Side-chain swaps in a nanobody designed against RecO

Our target is the DNA repair protein RecO from Thermodesulfobacteriota.

Here is the target sequence: MKERRTRGIVLQIRDHAESDKLVTFYSPSLGRVTGIAKGAKRSKRRFVNKLEPFTQLHILYRPSRNSSLLFLADAELDNAYLSLRRQYSRYVTAMLIAELVLCFTREEDGDPATFRLLAWALGALDRGLPPLQTATLFHLRLLGEAGYRPVLNRCSVCGRKVSPDVIFCLPPSSGLLICHPCRNEPAASNFTLSTQTLKFLHNAQVLDLDRLDRLRMSRQATAESLNILYRYTQHLLQQDIHSYRFLNLSLGSPRNSSLK

And here is the starting nanobody, numbered sequentially along the chain: AVQLQASGGGFVQPGGSLRLSCAASGFTLSKYAIGWFRQAPGKEREFVSSIVSFFGLTNYADSVKGRFTISRDNSKNTVYLQMNSLRAEDTATYYCAKIVVDLDDEDEFLWGQGTQVTVSS

A model of the two together, with the target as the first chain:
Amino acid sequence: MKERRTRGIVLQIRDHAESDKLVTFYSPSLGRVTGIAKGAKRSKRRFVNKLEPFTQLHILYRPSRNSSLLFLADAELDNAYLSLRRQYSRYVTAMLIAELVLCFTREEDGDPATFRLLAWALGALDRGLPPLQTATLFHLRLLGEAGYRPVLNRCSVCGRKVSPDVIFCLPPSSGLLICHPCRNEPAASNFTLSTQTLKFLHNAQVLDLDRLDRLRMSRQATAESLNILYRYTQHLLQQDIHSYRFLNLSLGSPRNSSLK
Amino acid sequence: AVQLQASGGGFVQPGGSLRLSCAASGFTLSKYAIGWFRQAPGKEREFVSSIVSFFGLTNYADSVKGRFTISRDNSKNTVYLQMNSLRAEDTATYYCAKIVVDLDDEDEFLWGQGTQVTVSS
């Protein structure tokens, strides 16, 4: 049997040659893979309005003996996530989510749980959940799927439970939660998380995926969480996450904008 | 100091062309989302086009699709707007901006100075 099927969510697309596209997508069975869509720029039937970032597709493909590059024969649109494409904040957040998947996954390493999480996040943006909260929850849960789940309910040194009586820090270099009395470096205090943030994130790590939609983060919790998750990820992967440059996480006064 | 500077405006006949430039100092344009906006007298500022350099993504307002092209030259730290087939309704002050999303999930803009484009017979 030469042609095979998989579900996939498109993470990025590049033009290739005169008429083709290279499509990188995440599949629950294949993991992160890249395929070539021959003639996609000329086709008026096979790929029309389907090969866009963040679309969910059923993909008909042929594997290659001599490379990891797949040949994409056809695609059927499962979900276009149209609403997230119409607002810059949602689209930028989807770019961050896709970049995180690209950073934490390897080619041909499928994980159905990572696929479900990615689909949840894009669906959440499409349904109108707060973009930066959605990014925070996705990033936190992706760390868990990737094997880097931080313990957020107790000190890693003394075992003390998170409470408002004691300041806690999460140094990016270790990802180990430490209460203030247990810290052995002054720099660790630069990464303080409030009790409210820690309890929220711990709860968010353990909830069923279908319950995440009802959570709500404060501005402070969002800023603290995204900054810490970004710095921890930079340390883990020894690389920058480019899409974080599209965000302003400072707690200063919100700006008014007349452009909508 | 962080600055954006739009230039290249002028007077042009309907059907003519202009190329606007947005030069940055104090930051690297290719690392950020950059947009062109315009404001006609008595109207609110409106989106024209944007480029997100890392992903190579460009977007256009419907009113300018097929006529305007956004591009960049990283060696000059500059973003361009090529405007073809200009119409009277394209008359406006054009601005470029760095675009970010704030904690309230709202767009935040760092504006450059504007450049006037006038399309008249």

Every structure and binding outcome that follows is computed, and none has been measured.

We begin with K31D, in CDR1, and predicted affinity goes up sharply. The binder's lysine lies against the target's R245, putting positive charge beside positive charge. Aspartate forms a salt bridge with that arginine instead. It also keeps the backbone hydrogen bond to the target's H242 and now rests against that histidine. Turning repulsion into attraction is the likely source of the gain, and this variant becomes the incumbent, the design we build on and compare against.

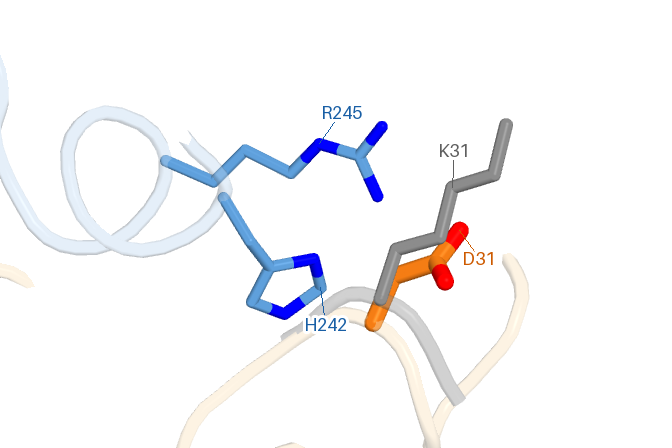
The K31D swap, with the old side chain in gray, the new one in orange, and the target's H242 and R245 in blue. These views use one predicted model apiece and draw its polar contacts as dashes; a bond that most other predictions lack is treated as absent in the text.

At the same position, we try D31S. Against the target, this variant is predicted to perform far worse than the incumbent. Serine still touches the target's R245 and hydrogen bonds to it, but the salt bridge is gone, as are the contacts with H242. A neutral hydrogen bond seems a poor substitute for what aspartate offers, so we keep D31.

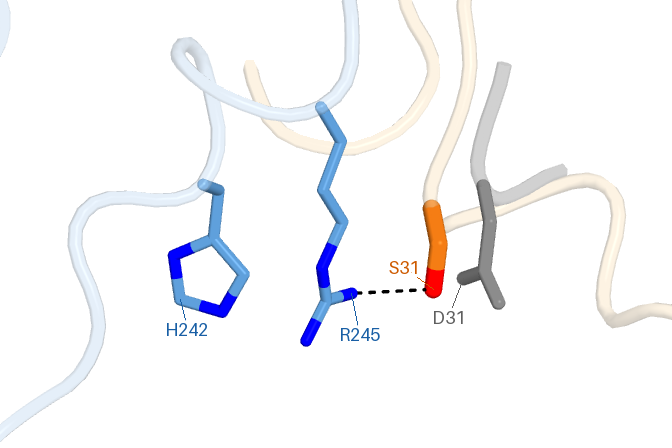
The D31S swap beside the target's H242 and R245.

Next come V100Y and E106D together, both in CDR3. Put simply, the pair is expected to make this binder stick less tightly. Tyrosine leans on the target's F246, as valine does. The shorter acid at binder position 106 gives up a salt bridge to the target's K260 and only grazes R255. Elsewhere, the binder's A33 picks up target F246 and its V101 trades target Y88 for V92, while backbone hydrogen bonds from D31 to target H242 and from I99 to target Y88 disappear. We cannot divide the blame between the swaps, and neither goes forward.

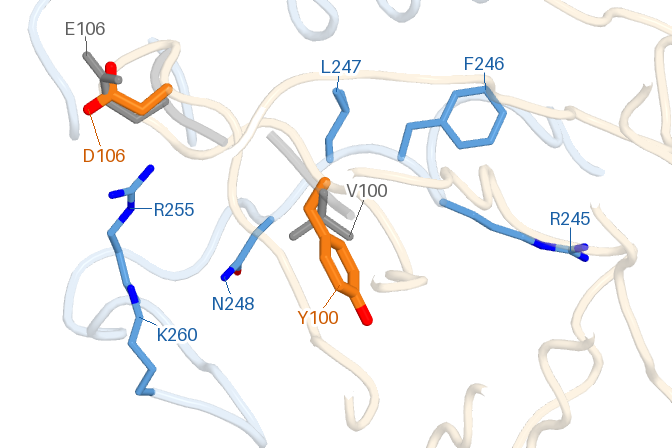
The V100Y and E106D swaps, with the target's R245, F246, L247, N248, R255 and K260.

Staying in CDR3, we pair L103I with E106K, and predicted affinity goes up. Leucine sits among the target's R219, T222, A223, L249 and L251. Isoleucine keeps all of these except L251 and adds a main-chain hydrogen bond with the target's N248. Lysine at binder position 106 loses the K260 salt bridge and lies against the target's R255, so that bridge appears dispensable. The new backbone pairing may be what helps, but neither swap is tested alone. Both enter the incumbent.

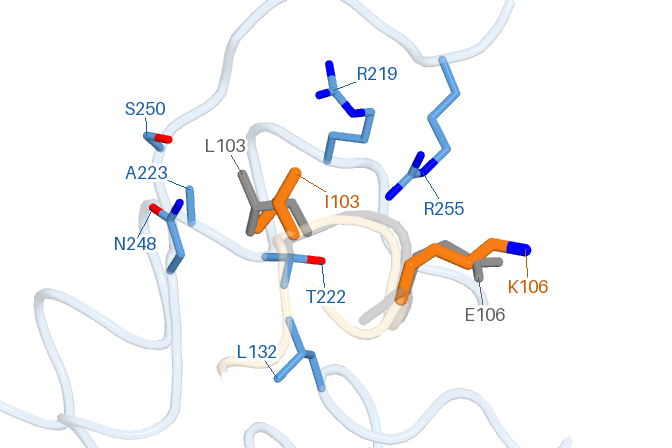
The L103I and E106K swaps, with the target's L132, R219, T222, A223, N248, S250 and R255.

On this background, we make D31K. The variant is predicted to perform worse against the target than the incumbent. Lysine again brings its positive charge close to the target's R245, and both the salt bridge and the H242 contacts vanish. The binder's A33 and F55 gain contacts with the target's F246 and E99, respectively, but apparently not enough to compensate. This supports our reading that charge matters here, and D31 stays.

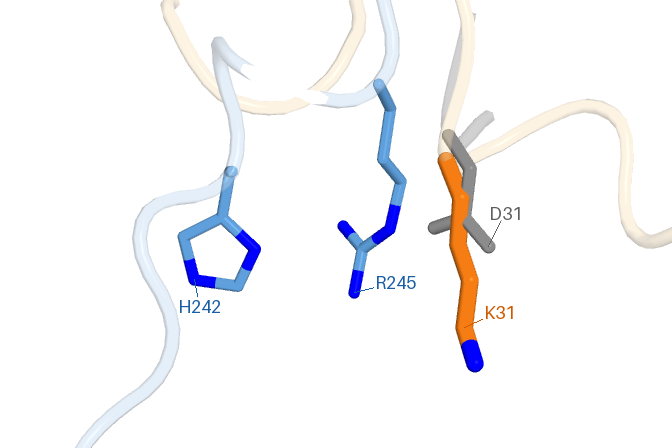
The D31K swap beside the target's H242 and R245.

Now consider D102E, in CDR3. Put simply, it makes the modelled binder stick much less tightly. The original aspartate only brushes the target's L132, N248 and R255, yet with glutamate the nanobody cannot be placed on the target with any confidence. Those light contacts do not explain so large a loss. Perhaps aspartate helps shape the loop, but that is conjecture. We keep D102.

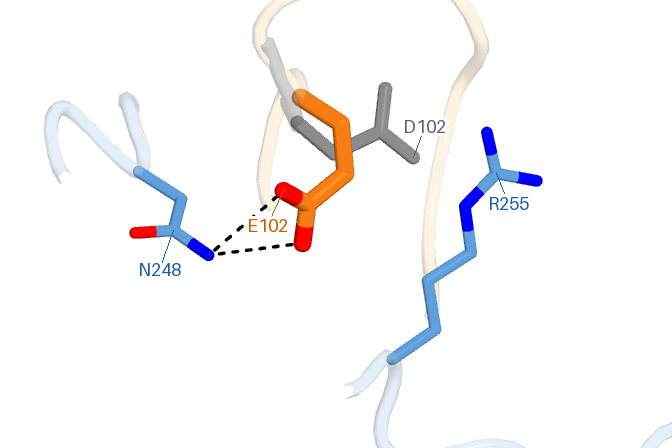
The D102E swap, with the target's N248 and R255.

Moving to CDR2, we try F55L, and predicted affinity falls steeply. In the incumbent, the phenylalanine ring lies against the target's M95 and F246. Leucine reaches only M95, and the binder's D31 also stops resting against target H242. Both side chains are hydrophobic, so the ring's size and flat face probably matter. F55 is retained.

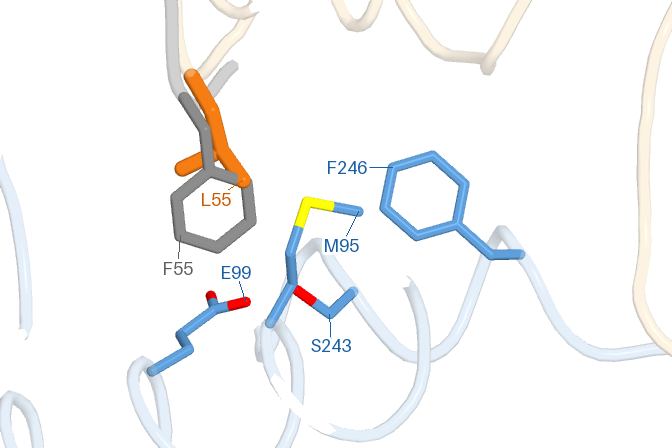
The F55L swap, with the target's M95, E99, S243 and F246.

Near the start of CDR3, we make I99Y. Against the target, this variant is computed to do far worse than the incumbent. Isoleucine and tyrosine both press against the target's Y88, and both make a backbone hydrogen bond to it. Apart from the binder's D31 easing away from target H242, the contacts offer little explanation. The larger ring may be hard to accommodate, and we stay with I99.

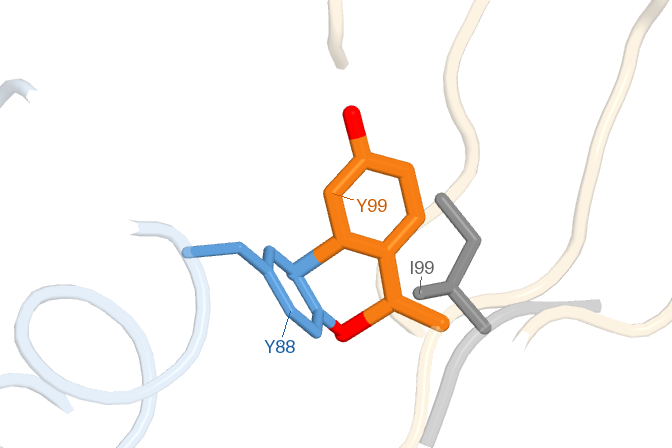
The I99Y swap beside the target's Y88.

Back in CDR2, we have L57D. In plain terms, the binder is expected to hold on less tightly. Leucine touches a largely hydrophobic patch made of the target's P53, Y91 and M95, whereas aspartate keeps only M95. A short, charged side chain covers less of such a surface and is costly to pull out of water, which plausibly accounts for the drop. The incumbent stands.

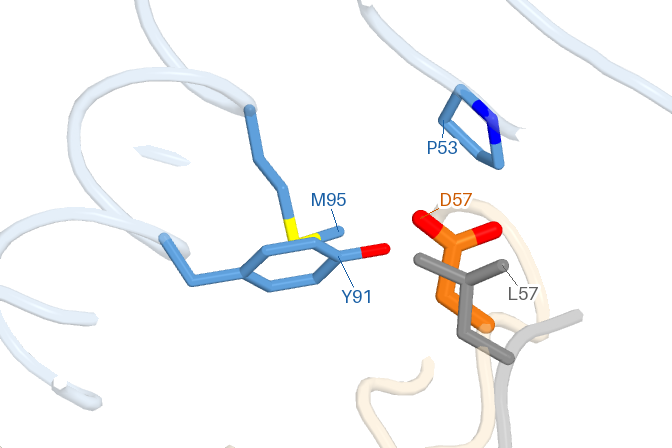
The L57D swap, with the target's P53, Y91 and M95.

We return to CDR1 with D31Q, and predicted affinity goes down. Glutamine lies along the target's R245 but cannot form a salt bridge, and it loses the contacts with H242. Lysine, serine and glutamine have each trailed aspartate, which suggests that this position needs negative charge and that polarity alone is insufficient. D31 remains.

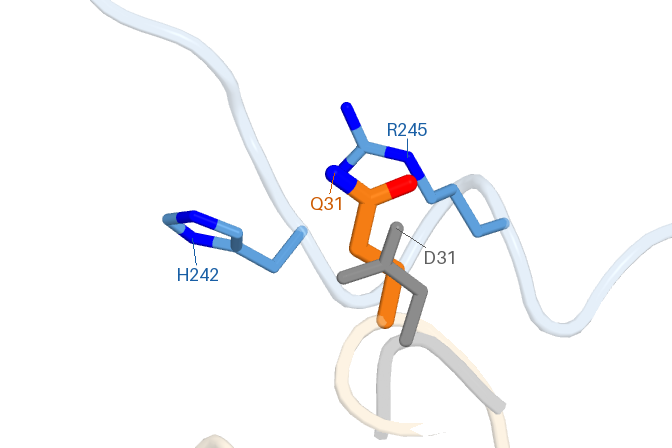
The D31Q swap beside the target's H242 and R245.

Then we try L57T, in CDR2. Against the target, this variant is predicted to fall short of the incumbent. Threonine holds on to the target's Y91 and M95 but misses P53, and the binder's F55 loses touch with target F246. Since threonine is uncharged, charge cannot be the whole story at this position. Both replacements offer less hydrophobic surface than leucine, which is the likelier common cause. We keep L57.

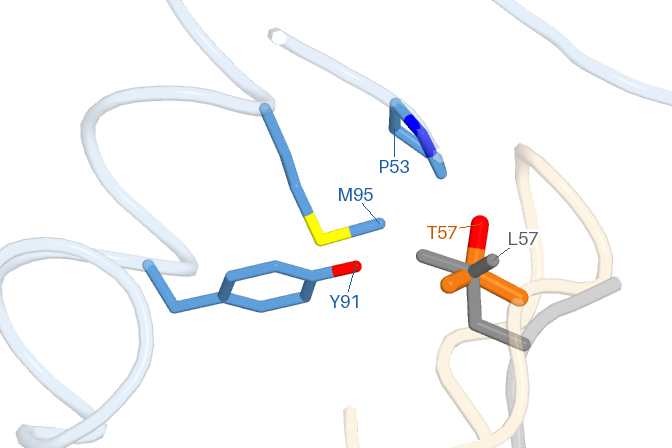
The L57T swap, with the target's P53, Y91 and M95.

Now take A33F, in CDR1. Put simply, it is predicted to make this binder stick more tightly. In the incumbent, alanine's methyl group touches only the target's Y88, while phenylalanine extends to Y91 and V92 as well. The binder's F109 also meets target Y88, and its D107 gains a hydrogen bond to the backbone of target S89. Some contacts lapse, including the backbone hydrogen bond from the binder's I99 to Y88, but covering more of this helical surface appears to outweigh them. F33 joins the incumbent.

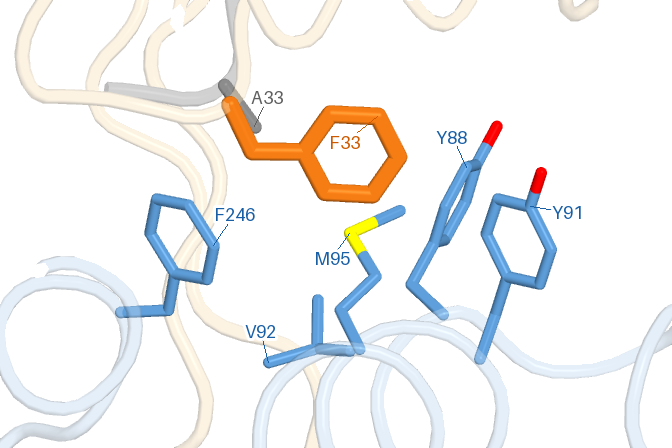
The A33F swap, with the target's Y88, Y91, V92, M95 and F246.

In CDR3, we make V101Y, and predicted affinity drops a long way. Valine nestles among the target's S89, V92 and L132 while its backbone hydrogen bonds with the backbones of F246 and N248. With tyrosine, no reliable bound arrangement emerges, so we have no new contacts to inspect. A reasonable inference is that the ring is too bulky for this space and disrupts the backbone pairing. V101 stays.

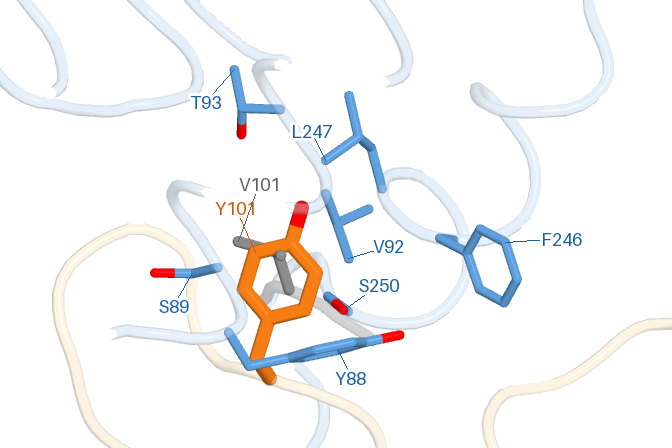
The V101Y swap, with the target's Y88, S89, V92, T93, F246, L247 and S250.

Next door, we try V100S. Against the target, this variant is predicted to outperform the incumbent. Serine touches the target's F246 just as valine does, and the differences appear further along the loop. The binder's V101 reaches target L247, its I103 reaches target L251, and its D107 adds a hydrogen bond to the backbone of target Y88. A smaller side chain may let CDR3 settle closer. That would also fit the earlier loss with tyrosine here, although that variant carries a second swap. We carry S100 forward.

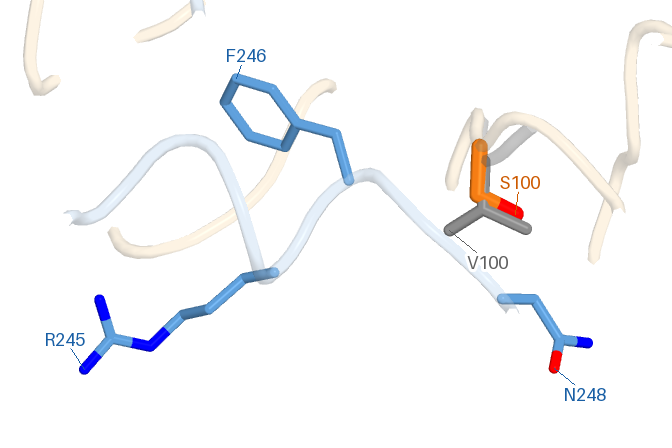
The V100S swap, with the target's R245, F246 and N248.

That variant is the best of the series. It combines K31D, A33F, V100S, L103I and E106K, is predicted to bind far better than the start, and has a confidently modelled interface.

Here is its sequence: AVQLQASGGGFVQPGGSLRLSCAASGFTLSDYFIGWFRQAPGKEREFVSSIVSFFGLTNYADSVKGRFTISRDNSKNTVYLQMNSLRAEDTATYYCAKISVDIDDKDEFLWGQGTQVTVSS

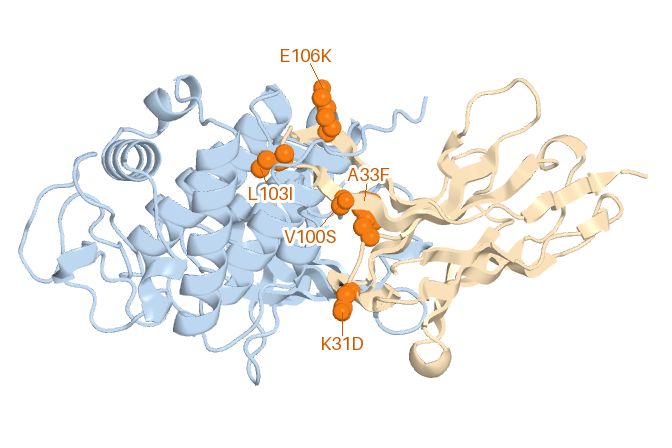
The whole final complex, with the target in pale blue, the binder in pale orange, and the side chains that differ from the start as orange spheres.

So what does RecO want from a binder? In CDR1, the predictions favor aspartate at position 31, facing the target's R245, and phenylalanine at 33, spread over the target's Y88, Y91, V92 and F246. In CDR2, they favor an aromatic ring at 55 against target M95 and a hydrophobic leucine at 57 near target P53.

In CDR3, the preference is for compact side chains: isoleucine at 99 against target Y88, a small serine at 100, valine at 101 and aspartate at 102. Binder positions 101 and 103 pair with the target's backbone around N248, and isoleucine at 103 is favored at least in company with lysine at 106. The binder's F54, against target E99 and H242, and its D104, salt-bridged to target R219, also form part of the modelled interface, though neither is varied here.

The predictions advise against a positive or neutral residue at binder position 31, leucine at 55, a short polar residue at 57, and a bulky tyrosine at 99 or 101. They also warn against lengthening the acid at 102, however lightly it seems to touch the target.